Interviewer: How does a small helical binder cover a surface that mixes exposed aromatic rings with charges of both signs? That is the problem posed by our target, Transcription regulator PadR N-terminal domain-containing protein.

The target sequence is: MSINKYFRHTPAFILLFLAQKPAYGALLFKRLDEEMPFNLIDTPALYRALNSLEKEGAIEAYWDTSEPGPAKKWYQITQKGMEKLSVLKQDIEKRKKDLDFFLETYGELQIWN

The starting minibinder, our first reference, is: GIEETLRTLKALEDEMHSLEQQIAEAEARGEGESPLGRFLTSQYYDAFALFTPAWRRMRRQRAALQ

Folding the sequences together gives this model.
């Protein structure tokens, strides 16, 4: 059972990847699974975040029927999405500072060995 | 082996694309939040849930061929 359905940075990673290039949902999942060292985003979280980002206008969809088989729903980032990504990056920077503090403090405990 | 896994992945990905199209069609009819729309969304989640382990199995099989 996945425990990462509430991973707070899910929208940031989606927007980051879409800022590099458009993608459809399964393609985003493949990138997350391959590129994140410890991916915490599962498929329900990904789908919900895509829907939410689309509703707020941070991403927009277009349909691709150029290949055989079912049409693919591609997403691309909007200007509002780029602005949101910048804000989310700042939040991630703050979280990283807290995590760095934890690791440095933990490392100081090793002097007791 | 990997050929069977790849066939499974293609079938699931095609189903997911088809369900996304059906969901969009239901939404265009004002039926996105209807019992039909909710059912289609549930089917999409189910297909994606099957896709995930098949994708990871493919990655393991591909790595074993290196």
């Amino acid at each position: 059972m996945s425990i990462n359905k509430y991973f707070r940075h899910t929208p940031a990673f989606i927007l980051l990847f879409l800022a590099q290039k458009p993608a459809y949902g399964a393609l985003l999942f493949k990138r997350l699974d391959e590129e994140m060292p410890f991916n915490l985003i599962d498929t329900p979280a990904l789908y919900r975040a895509l829907n939410s980002l689309e509703k707020e206008g941070a991403i927009e969809a277009y349909w691709d029927t150029s290949e055989p088989g079912p049409a693919k729903k591609w997403y691309q980032i909007t200007q509002k999405g780029m602005e949101k990504l910048s804000v989310l990056k700042q939040d991630i920077e703050k979280r990283k500072k807290d995590l760095d503090f934890f690791l440095e403090t933990y490392g100081e405990l090793q002097i007791w060995n | 082996g990997i050929e069977e896994t790849l066939r499974t992945l293609k079938a699931l990905e095609d189903e997911m694309h088809s369900l996304e199209q059906q969901i969009a069609e239901a939404e265009a009819r004002g039926e996105g939040e209807s019992p039909l729309g909710r059912f289609l969304t549930s089917q999409y989640y189910d297909a994606f849930a099957l896709f995930t382990p098949a994708w990871r199995r493919m990655r393991r099989q591909r790595a074993a061929l290196q």

Designer: It has to shield those rings from water while leaving any buried charge with a partner. All structures and binding effects here are computed, not measured, and may be mistaken.

Interviewer: What is the expected affinity change for the binder variant p.Phe48Ala?

Designer: A large increase, making it the reference. In helix 2, Phe48 lies against target Phe29, Thr43 and Leu46. Alanine touches target Thr43 and Pro44, while binder Thr52 gains a hydrogen bond to the target Thr43 backbone. Removing the ring probably lets the helix settle closer.

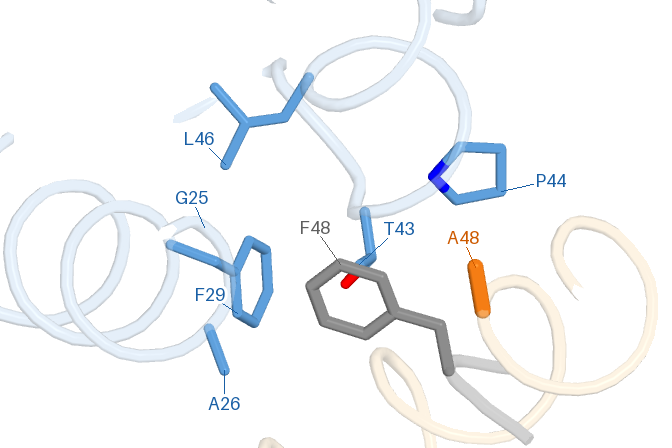
Replacement p.Phe48Ala near target Phe29, Thr43 and Pro44, with the old side chain gray, the new orange and target residues blue. In every panel, a dashed line is a polar contact in that particular model; a bond that most other predictions lack is treated as absent in the text.

Interviewer: Is p.Glu13Tyr + p.Gln21Met a weaker or stronger partner?

Designer: Far weaker, the prediction says. In the reference's helix 1, Glu13 forms a salt bridge with target Lys30, and Gln21 rests on target Trp63. The variant cannot be placed reliably. Losing the charge pair may matter, but neither replacement is isolated.

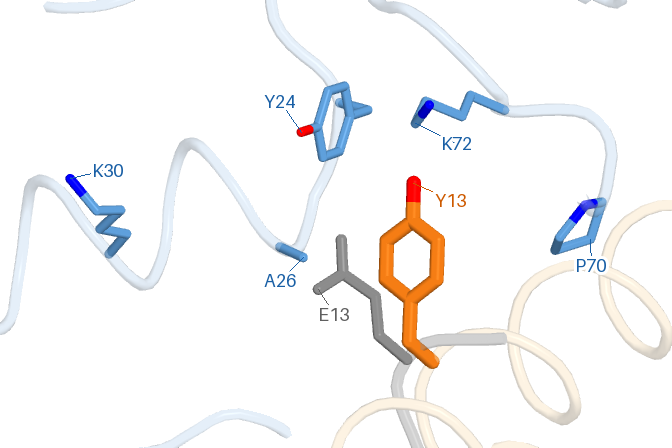
Replacement p.Glu13Tyr beside target Tyr24, Ala26 and Lys30.

Interviewer: Categorise p.Tyr44Leu + p.Arg59Lys: affinity-enhancing, affinity-reducing or affinity-neutral.

Designer: Affinity-enhancing, as modelled, so both carry forward. Leu44 keeps tyrosine's contact with target Tyr47. Lys59 keeps arginine's bonds to target Asp33 but loses target Glu34. Elsewhere, binder Glu33 gains a salt bridge to target Lys55. These mixed changes leave the gain unexplained.

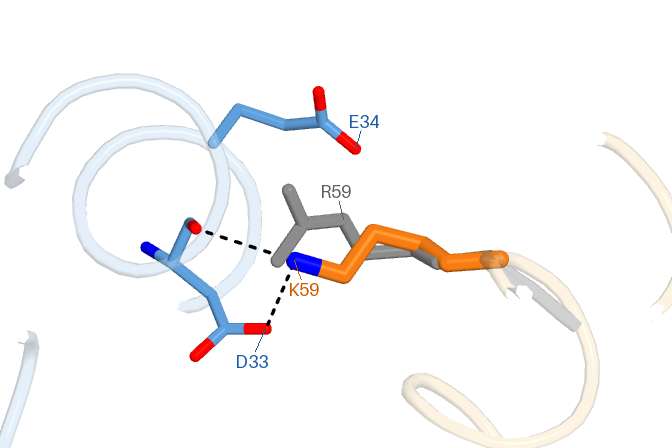
Replacement p.Arg59Lys beside target Asp33 and Glu34.

Interviewer: How should affinity change with p.Phe51Trp + p.Arg56Leu + p.Lys59Ile + p.Arg62Ala?

Designer: A large decrease is predicted, with no dependable pose. Three positive side chains that pair with target Asp33 and Glu34 disappear, and the ring against target Phe29 grows. Leaving those acids without partners is a plausible cause.

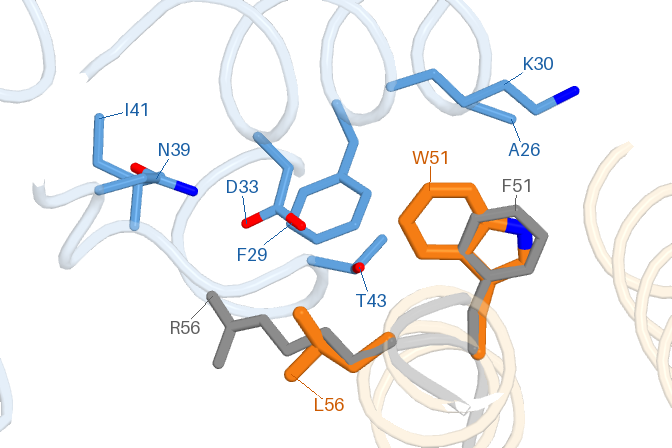
Replacements p.Phe51Trp + p.Arg56Leu, overlaid on the reference pose near target Phe29 and Asp33.

Interviewer: Does p.His17Gln + p.Glu20Leu + p.Ala48Phe + p.Trp55Val bind more weakly or more strongly?

Designer: Much more weakly in the model, and its placement is uncertain. Binder Trp55 spans target Phe29, Lys30, Asp33 and Glu34 and hydrogen-bonds to that aspartate, which valine cannot do. Bulk also returns to position 48. Either could hurt, as could the helix 1 replacements.

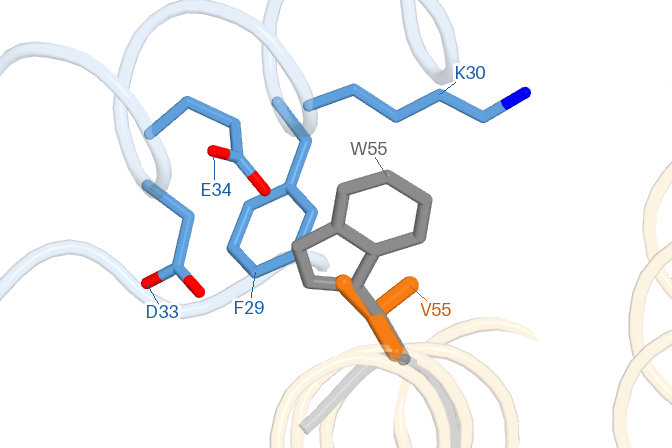
Replacement p.Trp55Val, overlaid on the reference pose near target Phe29, Lys30, Asp33 and Glu34.

Interviewer: Which category fits p.Glu13Lys + p.Arg62Ile?

Designer: Strongly affinity-reducing, by prediction, with no clear binding arrangement. The original residues form salt bridges with target Lys30 and Glu34, respectively. Neither replacement can do that, and Lys13 may repel the target lysine.

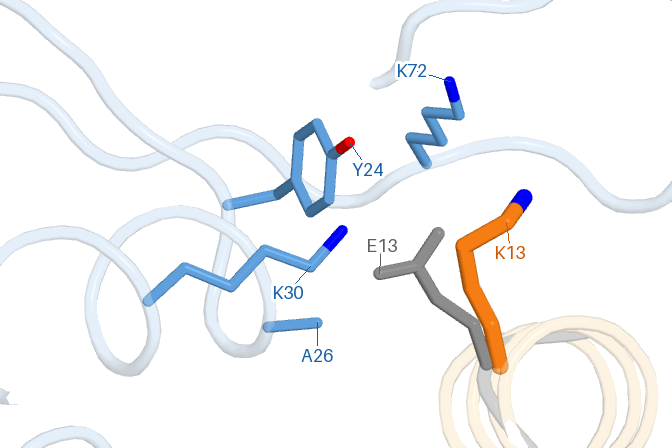
Replacement p.Glu13Lys, overlaid on the reference pose near target Ala26 and Lys30.

Interviewer: What affinity change is expected from p.Glu13Asp alone?

Designer: A large decrease. Glutamate lies against target Ala26 and reaches target Lys30, whereas aspartate only grazes target Tyr24 and Ala26. The charge is the same but the side chain is one carbon shorter, which suggests that reach matters.

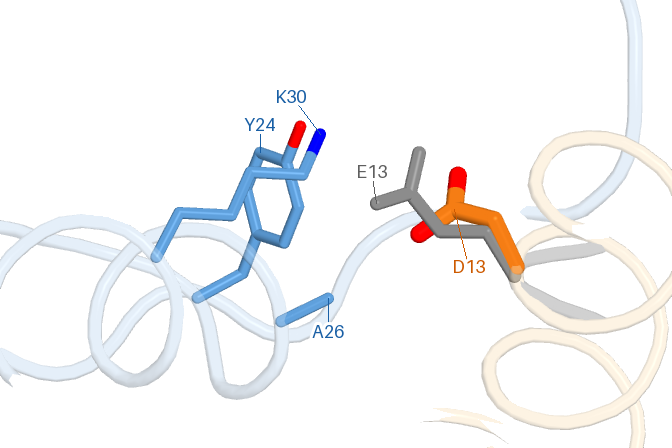
Replacement p.Glu13Asp beside target Tyr24, Ala26 and Lys30.

Interviewer: Is p.Thr52Val a weaker or stronger partner?

Designer: Weaker, as computed. Threonine touches target Phe29 and Asp42 and hydrogen-bonds to target Thr43, including its backbone. Valine keeps only the Phe29 contact. The two are similar in size, so the missing hydroxyl is the likely cause.

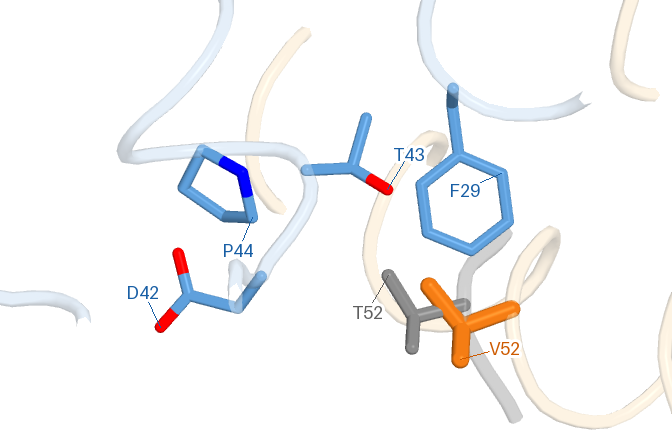
Replacement p.Thr52Val among target Phe29, Asp42 and Thr43.

Interviewer: How would you categorise p.Lys59Asn?

Designer: Affinity-reducing in the prediction. Lysine engages both the charge and the backbone of target Asp33. Asparagine, shorter and neutral, hardly reaches that residue, which probably explains the loss.

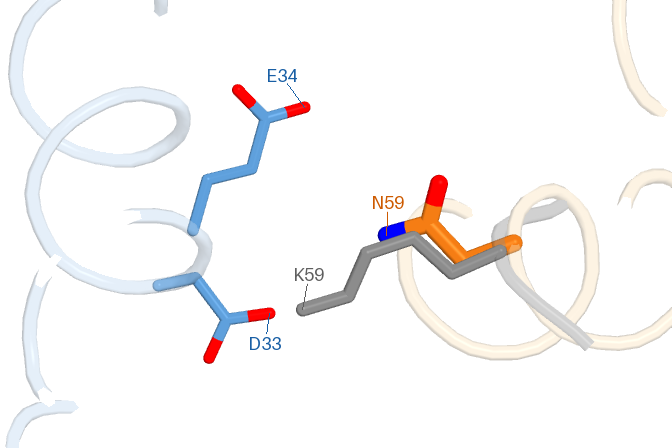
Replacement p.Lys59Asn beside target Asp33 and Glu34.

Interviewer: What happens to affinity with p.Glu13Gln + p.Ala24Val + p.Lys59Glu + p.Arg62Glu?

Designer: It is expected to fall sharply, and no trustworthy pose emerges. Position 13 loses its charge, while positions 59 and 62 would present acids to target Asp33 and Glu34. Repulsion is plausible, though the four effects cannot be separated.

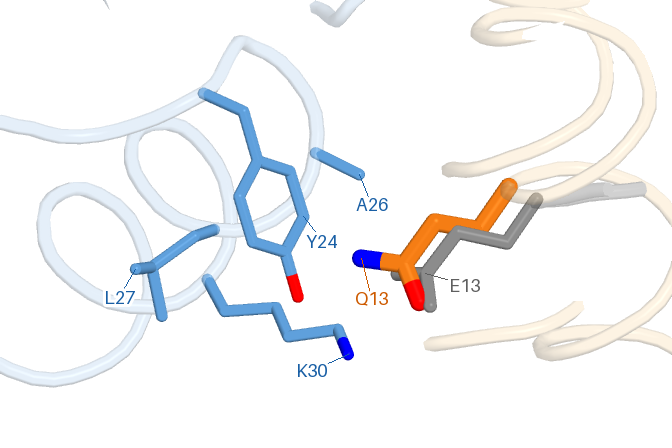
Replacement p.Glu13Gln, overlaid on the reference pose near target Ala26 and Lys30.

Interviewer: Is p.Glu13Trp + p.Arg62Asn weaker or stronger?

Designer: Far weaker, as modelled, and without a settled placement. Neutral residues cannot keep the salt bridges to target Lys30 and Glu34, and tryptophan's larger surface apparently does not compensate.

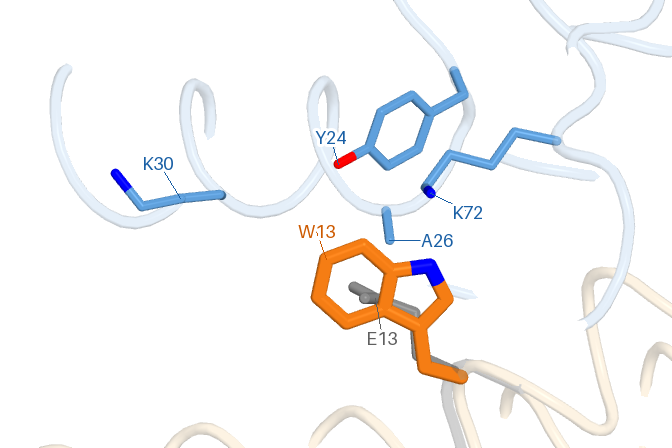
Replacement p.Glu13Trp near target Tyr24, Ala26 and Lys30.

Interviewer: Is p.Asp14Ala enhancing, reducing or neutral?

Designer: Affinity-neutral by prediction, so the reference keeps Asp14. Aspartate rests against target Pro70, which alanine only brushes. That contact seems to contribute little.

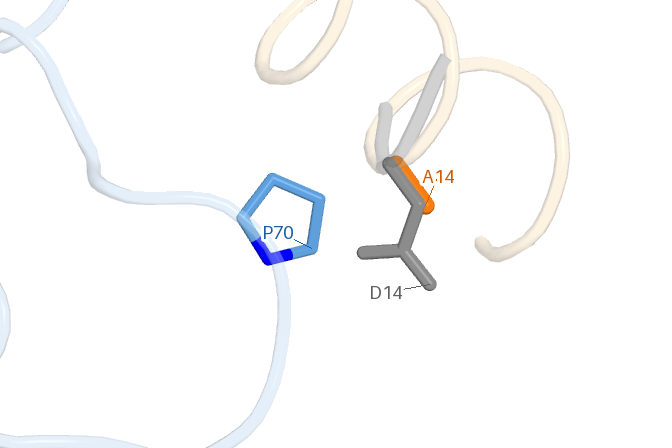
Replacement p.Asp14Ala beside target Pro70.

Interviewer: What is the expected change for p.His17Ala + p.Glu20Gln + p.Gln21Phe + p.Phe51Tyr?

Designer: An increase in affinity, and this becomes the reference. Ala17 gives up most of histidine's packing on target Tyr24, Pro70 and Lys72. Gln20, however, keeps target Tyr47 while adding contact with target Lys73 and a hydrogen bond to target Tyr75. Phe21 brings a ring to target Trp63, and Tyr51 touches target Thr43 as well as Phe29. The additions may outweigh the loss, but no single replacement can take the credit.

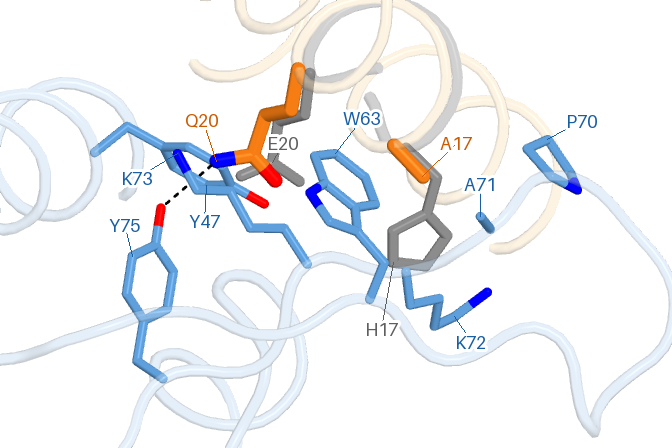
Replacements p.Glu20Gln + p.His17Ala near target Tyr47, Pro70, Lys73 and Tyr75.

Interviewer: Is p.Glu4Thr + p.Leu6Lys + p.Ala24Ser + p.Leu36Glu a weaker or stronger partner?

Designer: Apparently neither, in the model, so the reference stands. Binder positions 4, 6 and 36 have no lasting target contact before or after, and position 24 only skims target Trp63 with either residue.

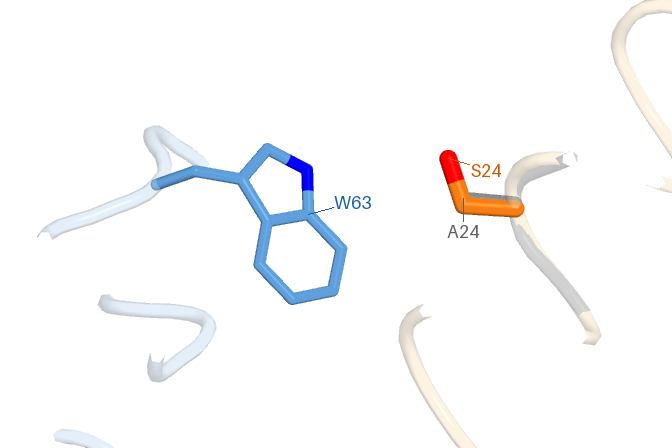
Replacement p.Ala24Ser beside target Trp63.

Interviewer: Categorise p.Glu13Phe + p.Phe21Ile + p.Ala48Met + p.Thr52His.

Designer: Strongly affinity-reducing, as computed, with no reliable pose. It removes the acid facing target Lys30 and the ring on target Trp63, and enlarges two residues next to target Thr43. Lost bonds and crowding could both contribute.

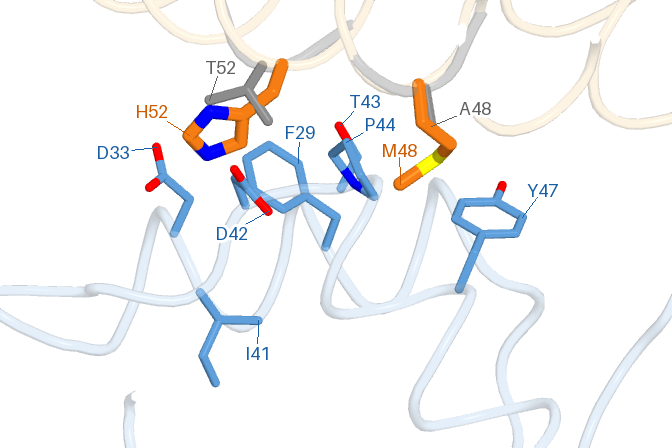
Replacements p.Thr52His + p.Ala48Met, overlaid on the reference pose near target Phe29, Asp42, Thr43 and Pro44.

Interviewer: What affinity change is expected for p.Ala28Lys + p.Met58Tyr?

Designer: None to speak of, and neither is kept. Old and new side chains alike lack steady contact with the target, which probably explains the indifference.

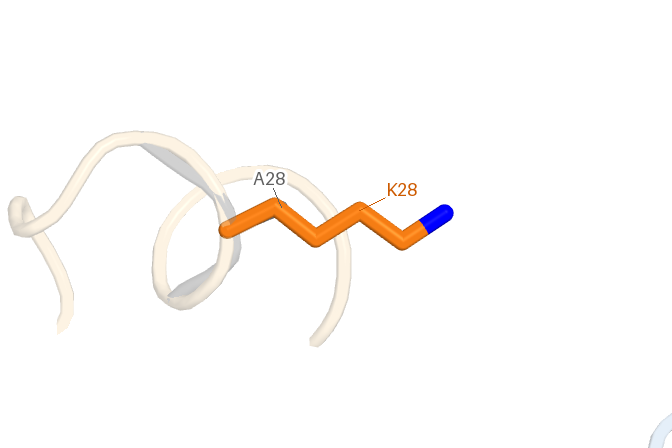
Replacement p.Ala28Lys, with no target residue near enough to draw.

Interviewer: Which design comes out best overall?

Designer: The one carrying p.His17Ala + p.Glu20Gln + p.Gln21Phe + p.Tyr44Leu + p.Phe48Ala + p.Phe51Tyr + p.Arg59Lys. It is predicted to bind far better than the start, through a confidently modelled interface.

Its sequence is: GIEETLRTLKALEDEMASLQFQIAEAEARGEGESPLGRFLTSQLYDAAALYTPAWRRMKRQRAALQ

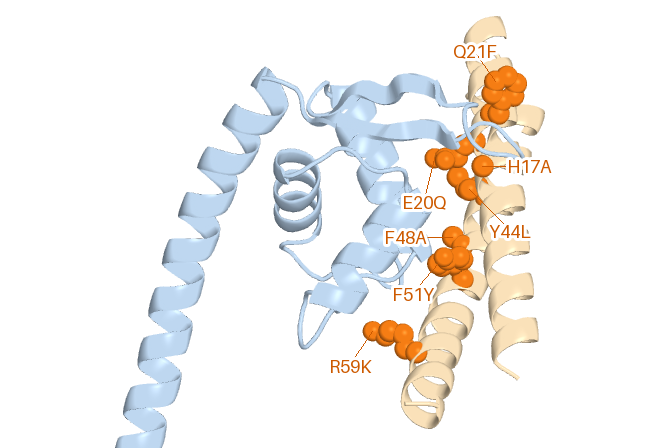
The final complex, with the target pale blue, the binder pale orange and side chains that differ from the start as orange spheres.

Interviewer: What does this target want from a binder?

Designer: The predictions favor glutamate at binder position 13, long enough to reach target Lys30, and a small residue at 48 with threonine's hydroxyl at 52, both against target Thr43. They also favor a long, positive side chain at 59 for target Asp33. Single replacements support each of these.

With less direct support, they favor binder Arg56 and Arg62 facing target Asp33 and Glu34, aromatic rings at 51 and 55 over target Phe29, a ring at 21 on target Trp63, and glutamine at 20 bonding to target Tyr75. They argue against shortening or neutralising binder Glu13, crowding position 48, removing the hydroxyl at 52, or stripping positive charge from the end of helix 2.